Researcher: The target is a HicB-like antitoxin domain-containing protein from unclassified Candidatus Peregrinibacteria.

Its sequence: MSAVMSFPNVAIELIPDLEQGGFTAHIPDIPAYGEGETEEEAIADLKVGLQAFIEENGMQAALDLINSPSQLREMNFGELVAHG

The starting antibody Fv, numbered sequentially along each of its heavy (H:) and light (L:) chains: VH: EVQLVESGGGLVQPDGSLRLSCAVSGYSFSSIRKMNWIRQTPGKGLEWVASVTSSGFTRYNPSVKGRITISRDGSKNTFYLQMNSLRAEDTAVYYCAKLGYIGFYLVLDVWGQGTLVTVSS VL: DIQLTQSPSSLSASVGDRVTITCRASKSISNNYLNTLNWYQQKPGRAPKLLIYAESKLASGVPSRFSGSGSGTHFTLTISSLQPEDFATYYCQQRDGFRFTFGQGTKVEIK

Predicted structure:
Amino acid sequence: MSAVMSFPNVAIELIPDLEQGGFTAHIPDIPAYGEGETEEEAIADLKVGLQAFIEENGMQAALDLINSPSQLREMNFGELVAHG
Amino acid sequence: EVQLVESGGGLVQPDGSLRLSCAVSGYSFSSIRKMNWIRQTPGKGLEWVASVTSSGFTRYNPSVKGRITISRDGSKNTFYLQMNSLRAEDTAVYYCAKLGYIGFYLVLDVWGQGTLVTVSS
Amino acid sequence: DIQLTQSPSSLSASVGDRVTITCRASKSISNNYLNTLNWYQQKPGRAPKLLIYAESKLASGVPSRFSGSGSGTHFTLTISSLQPEDFATYYCQQRDGFRFTFGQGTKVEIK
Repeated sequence: MSAVMSFPNVAIELIPDLEQGGFTAHIPDIPAYGEGETEEEAIADLKVGLQAFIEENGMQAALDLINSPSQLREMNFGELVAHG
Repeated sequence: EVQLVESGGGLVQPDGSLRLSCAVSGYSFSSIRKMNWIRQTPGKGLEWVASVTSSGFTRYNPSVKGRITISRDGSKNTFYLQMNSLRAEDTAVYYCAKLGYIGFYLVLDVWGQGTLVTVSS
Repeated sequence: DIQLTQSPSSLSASVGDRVTITCRASKSISNNYLNTLNWYQQKPGRAPKLLIYAESKLASGVPSRFSGSGSGTHFTLTISSLQPEDFATYYCQQRDGFRFTFGQGTKVEIK
């Protein structure tokens, strides 16, 4: 326990920029992102972006978004396009 | 009231250089997540030129990469666009525009009034 | 890159007319808060001004005669009853990753 109030774990998606180099980082479901030359810099910048979202919308808005996470499911693409 | 004021435009010869400034007032400079330079050529539309994040990370339109550098200076509440090796096609009105939140949405919410750069031989 | 194509490139209209401008994207616009289709109004000698964001939401101070709609690749801006101050050029805009792209503009002129 690292805090008085326990916050949920979140996934961070890191996407390389193949044209200009660097990375973008974001938390799925939260409208905040970060950019940087390395993954670590992009995550550090995401902290700044998340702070900006929270300043505009409040901490509760961020918590509400991450407390209703999307779910990942795998399916064969052929099944999705098959005649139904 | 957030205000962005561009300056530094003017007449310049081909292959010359200019530094444009975007001064910020009425808003916390450090709270600007991303500043953008967008240009408008006469008789044509709007074209994104460059961006810089609050962390100093920069991105450029490929059409200007290598000739244009965006930067920020928090001590002066100002963003800069250094333009080198200028060509006739760089003639445009140059705007700075910040990326900001309206609710949950990130949009180009505040623009400056623009500064004209004219490249003529 | 997503390209935005506006139609028409220009139009002439009278005060009181209903005006519709379309914006077509070369790829579907993302459904998240970070990448939306927005509209800007620009009067001669002035900077662009945000008019509509997130396809249909009016920016602060924008009159209710302006409306936006659409999703995917097809978007519209409508002015229900054109006023003298509405003669301007209108641009659609979106972000594709880190790039901002704009439609070529639609100039609305007095008939």

Modeller: All structures and mutation effects here are computed predictions, not measurements.

Researcher: Does L:Y33->I favour or disfavour binding?

Modeller: It is predicted to do neither, so we keep the starting design. Isoleucine rests against target P31 as tyrosine does, suggesting that this contact needs no aromatic ring.

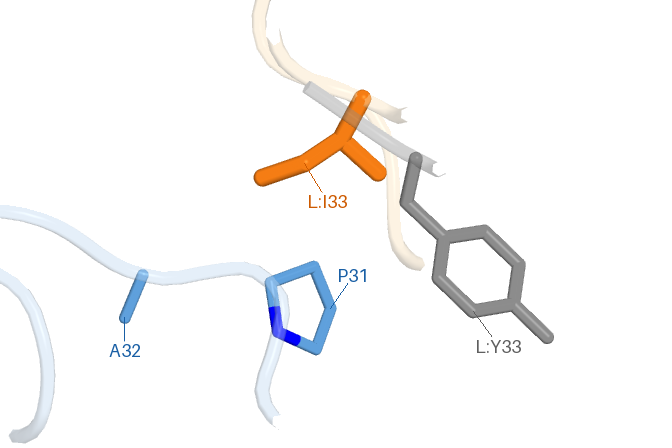
L:Y33->I beside target P31 and A32, with the old side chain gray, the new one orange and target residues blue. Only one of the repeated predictions is pictured each time, with dashes for its possible hydrogen bonds; only those that persist from model to model count as bonds in the text.

Researcher: Is the L:R95->F variant a stronger binder?

Modeller: Yes, stronger in the prediction, and it becomes the working design. Phenylalanine gives up arginine's hydrogen bond to target Y33 but still lies against it, so an aromatic partner may suit that tyrosine better. Nearby, the L:G97 backbone gains a hydrogen bond to target T24.

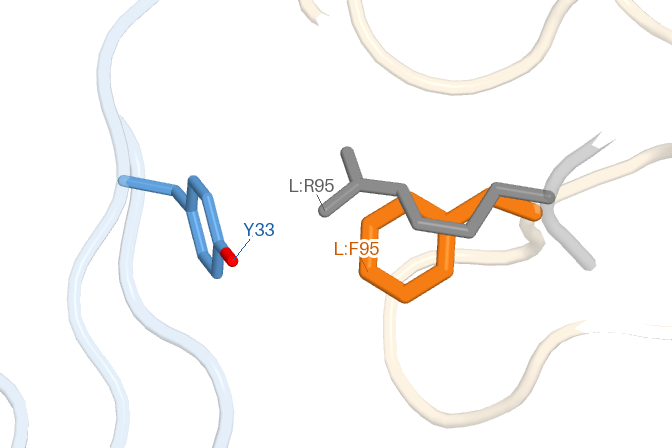
L:R95->F beside target Y33.

Researcher: Consider H:T53->V/L:R99->E. Does it raise, lower or preserve binding?

Modeller: It raises predicted binding, and both mutations carry forward. Valine keeps threonine's contact with target E35 and adds D45, while H:R33 gains a salt bridge to target E35. Glutamate loses arginine's salt bridges to target D17 and E19 and only grazes Q20. A better fit around target E35 and D45 may outweigh that loss, but neither mutation is tested alone.

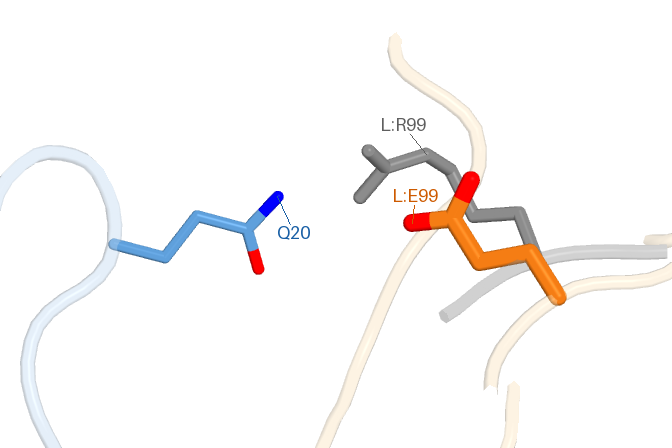
L:R99->E near target Q20, with the old binder laid onto the new pose.

Researcher: Rate H:S54->P/H:Y101->L/H:F104->W as a modification.

Modeller: Very harmful to modelled binding, and the pose shifts. Proline loses serine's hydrogen bonds to target D45, having neither a hydroxyl nor a backbone NH. Leucine loses tyrosine's hydrogen bond to the target P31 backbone. Tryptophan keeps target P31, F53 and L65 but loses N57 and A61. Any of the three could contribute.

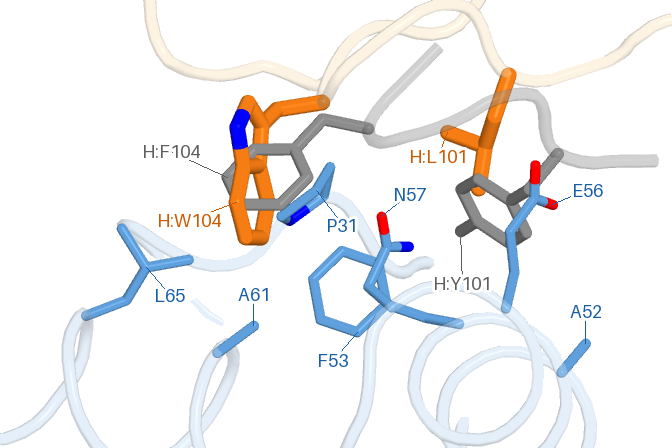
H:Y101->L/H:F104->W among target P31, A52, F53, E56, N57, A61 and L65.

Researcher: Comment on whether H:V53->T/L:G97->L/L:E99->R favours binding.

Modeller: It leaves predicted binding about level, so the working design stands. Threonine loses contact with target D45, arginine recovers its salt bridge to target D17, and leucine fits against target T24 and Y33, where glycine offers little. That added packing may offset the cost of undoing the earlier pair.

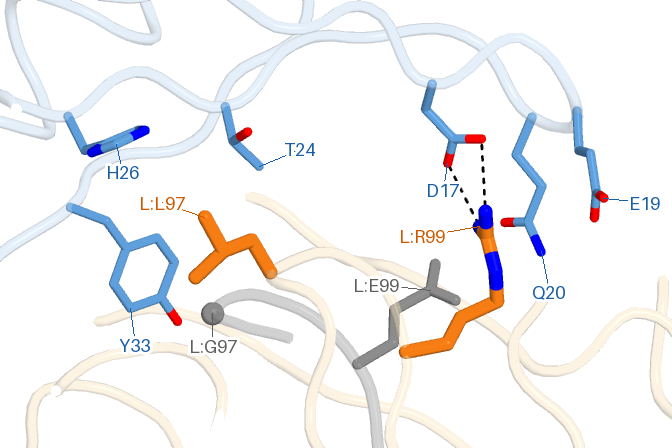
L:G97->L/L:E99->R near target D17, E19, T24 and Y33, with the old binder laid onto the new pose.

Researcher: Is H:R33->L/H:F57->Y/H:F104->S a stronger binder?

Modeller: No, it is predicted to be weaker. Leucine still meets the target helix at V48 and G49, but cannot make arginine's salt bridges to target E35 and D45. Serine retains only target P31 from phenylalanine's broad, mostly hydrophobic patch. Tyrosine adds a hydrogen bond to the target G21 backbone, apparently too little to compensate.

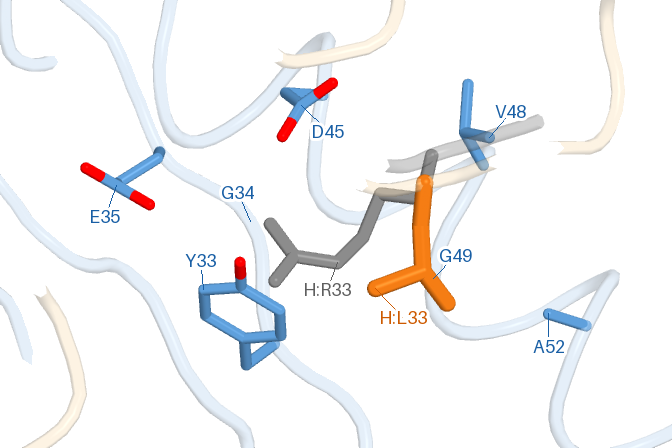
H:R33->L near target Y33, E35, D45, V48, G49 and A52.

Researcher: Consider L:L34->E/L:G97->M/L:F98->V. What happens to binding?

Modeller: Predicted binding rises, and all three join the working design. Methionine lies against target Y33, which glycine scarcely reaches. Glutamate keeps leucine's contact with that tyrosine but loses target P31, and valine gives up most of phenylalanine's packing on target T24, Y33 and E35. Methionine may help, but the contacts don't clearly explain the gain.

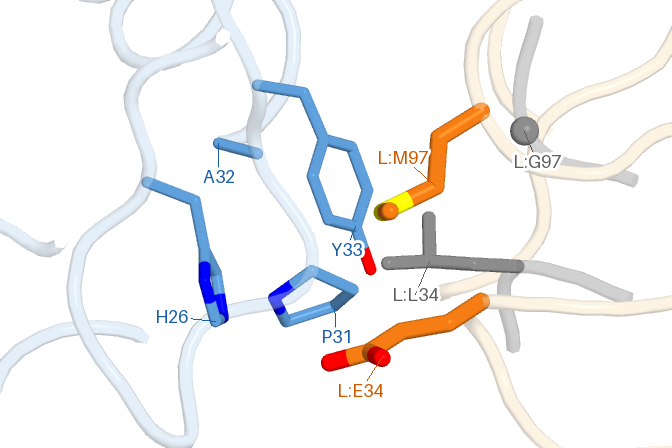
L:L34->E/L:G97->M beside target H26, P31, A32 and Y33.

Researcher: How would you rate H:Y101->L alone?

Modeller: Very harmful to predicted binding. Leucine still meets target A52 and E56, but loses F53 and the hydrogen bond to the P31 backbone. Tyrosine probably suits this site because its ring covers the helix while its hydroxyl holds the neighbouring loop.

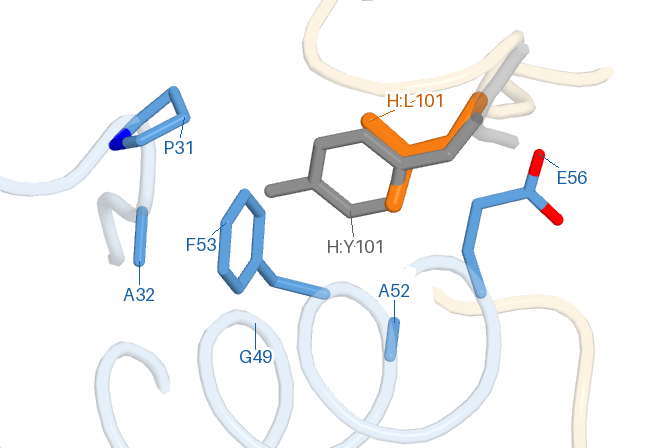
H:Y101->L among target P31, A52, F53 and E56.

Researcher: Does H:V53->I/H:Y101->S/L:M97->K favour or disfavour binding?

Modeller: It strongly disfavours computed binding. Isoleucine retains target E35 and D45, and lysine retains target Y33, but serine merely brushes target E56. Given the previous round, losing the tyrosine is a likely cause, though the other mutations may add to it.

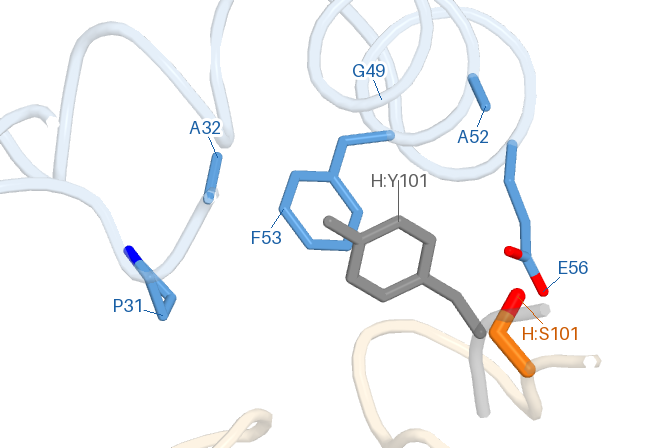
H:Y101->S among target P31, A52, F53 and E56.

Researcher: Does H:R33->N/H:S54->N/H:F104->V make a stronger binder?

Modeller: No, a far weaker one by prediction. H:N33 lacks arginine's salt bridges, and H:N54 keeps target V48 but loses the hydrogen bonds to D45. Valine reaches only target F53 within the hydrophobic patch. Polar and nonpolar contacts go together, so their shares cannot be separated.

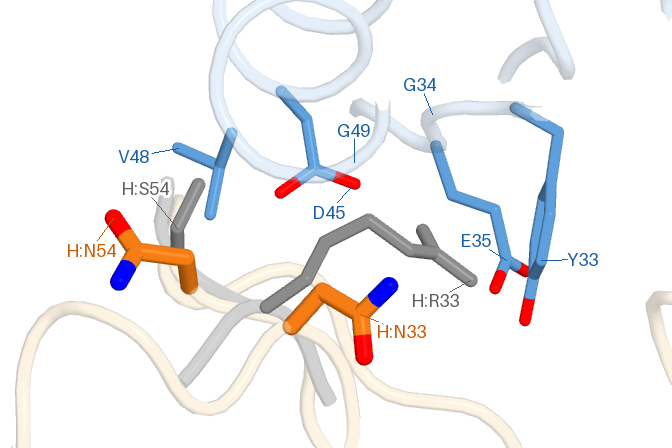
H:R33->N/H:S54->N near target Y33, E35, D45, V48 and G49.

Researcher: Consider H:V53->I/L:M97->G. Does it raise, lower or preserve binding?

Modeller: It lowers predicted binding sharply. Isoleucine touches target E35 and D45 as valine does, yet H:R33 loses its salt bridge to the former and its packing against the latter. Glycine trades methionine's packing on target Y33 for a backbone hydrogen bond. Crowding by isoleucine, the missing methionine, or both could be responsible.

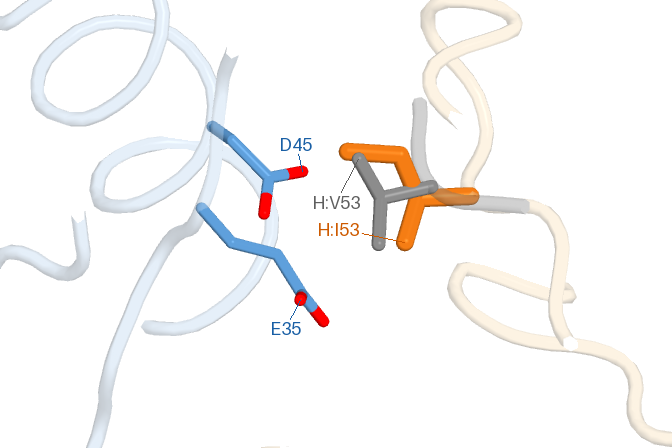
H:V53->I beside target E35 and D45.

Researcher: Rate L:Y33->M.

Modeller: Most likely neutral for predicted binding, so the tyrosine stays. Methionine maintains the contact with target P31, as isoleucine does in the first round, again suggesting that various hydrophobic side chains will serve.

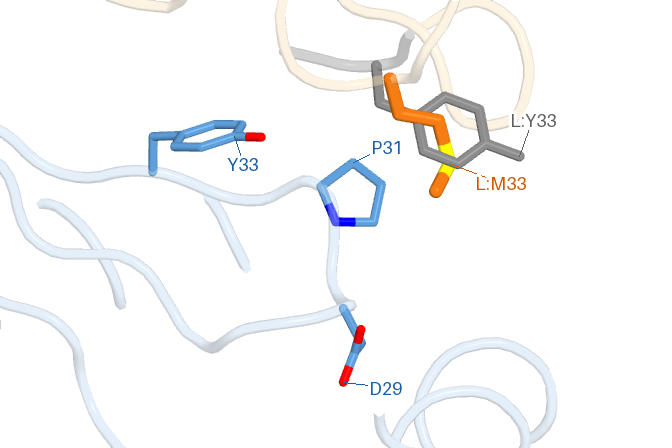
L:Y33->M near target D29, P31 and Y33.

Researcher: Comment on how H:F57->T/H:F104->G affects binding.

Modeller: It heavily disfavours predicted binding. No reliable pose emerges, so the new contacts are unknown. In the working design, H:F57 covers target G22, E35, G36 and E37, and H:F104 fills the hydrophobic patch. Removing both rings plausibly removes two anchors.

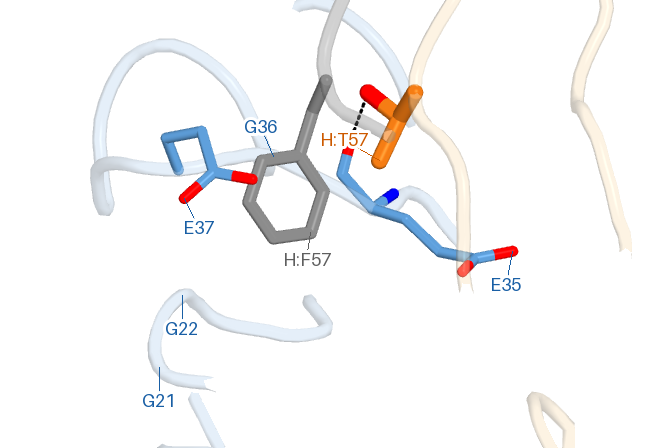
H:F57->T with target G21, G22, E35, G36 and E37.

Researcher: Is the H:V53->T/H:S55->G/H:F57->D variant stronger?

Modeller: No, it is expected to bind far more weakly, and it cannot be placed on the target with confidence. H:V53 ordinarily touches target E35 and D45, while H:S55 makes only glancing contacts. Replacing the H:F57 ring with a negative charge near target E35 and E37 may cause repulsion, but this round doesn't isolate that.

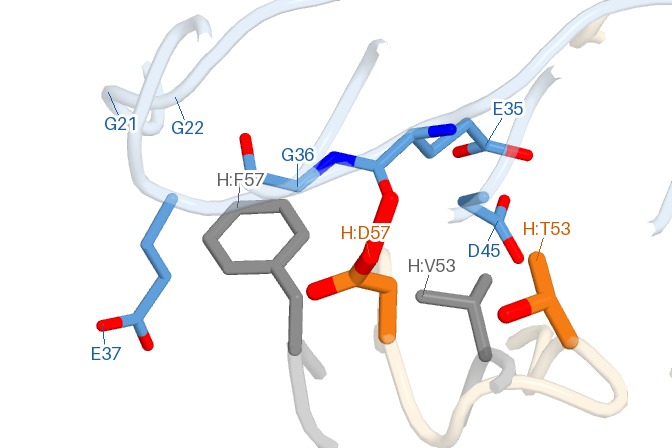
H:V53->T/H:F57->D with target G22, E35, G36, E37 and D45.

Researcher: Consider H:R33->P. What does it do to binding?

Modeller: It lowers modelled binding. Proline touches only target A52, losing arginine's salt bridges to target E35 and D45 and its hydrogen bond to the target Y33 backbone. H:S55 picks up contacts with target D45, which seemingly cannot replace a long, positive side chain.

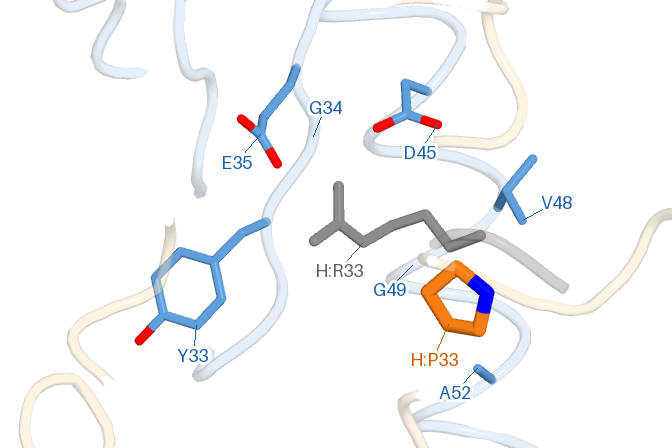
H:R33->P near target Y33, E35, D45, V48, G49 and A52.

Researcher: Which design comes out best overall?

Modeller: The one carrying H:T53->V/L:L34->E/L:R95->F/L:G97->M/L:F98->V/L:R99->E. It is predicted to bind far better than the start, with a confidently modelled interface.

Its sequence: VH: EVQLVESGGGLVQPDGSLRLSCAVSGYSFSSIRKMNWIRQTPGKGLEWVASVVSSGFTRYNPSVKGRITISRDGSKNTFYLQMNSLRAEDTAVYYCAKLGYIGFYLVLDVWGQGTLVTVSS VL: DIQLTQSPSSLSASVGDRVTITCRASKSISNNYENTLNWYQQKPGRAPKLLIYAESKLASGVPSRFSGSGSGTHFTLTISSLQPEDFATYYCQQFDMVEFTFGQGTKVEIK

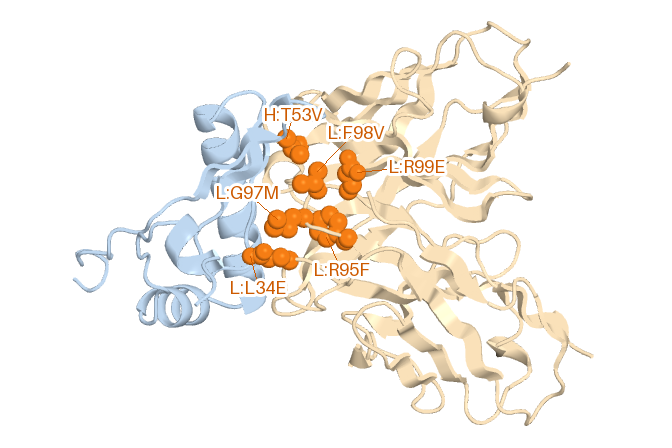
The whole final complex, with the target pale blue, the binder pale orange and side chains that differ from the start as orange spheres.

Researcher: What does this target want from a binder?

Modeller: The predictions favour positive charges facing its acidic residues: H:R33 at target E35 and D45, supported by H:K34 at target E35 and H:R59 at target D17 and E35, though those two are never varied. Alongside them sit a compact H:V53 and H:S54, which hydrogen bonds to target D45.

They also favour three aromatic side chains: H:Y101 linking the target P31 backbone to the helix, H:F104 on the patch around target F53 and L65, and H:F57 over target G22 and G36. Of these, only H:Y101 is tested alone. On the light chain, they favour phenylalanine over arginine at L:95, and perhaps a hydrophobic side chain at L:97 against target Y33, while L:33 tolerates isoleucine or methionine.

They argue against replacing H:R33 or H:Y101. With less certainty, because these mutations come in combinations, they also argue against shrinking or enlarging H:F104, removing the H:F57 ring, replacing H:S54, or putting isoleucine at H:53.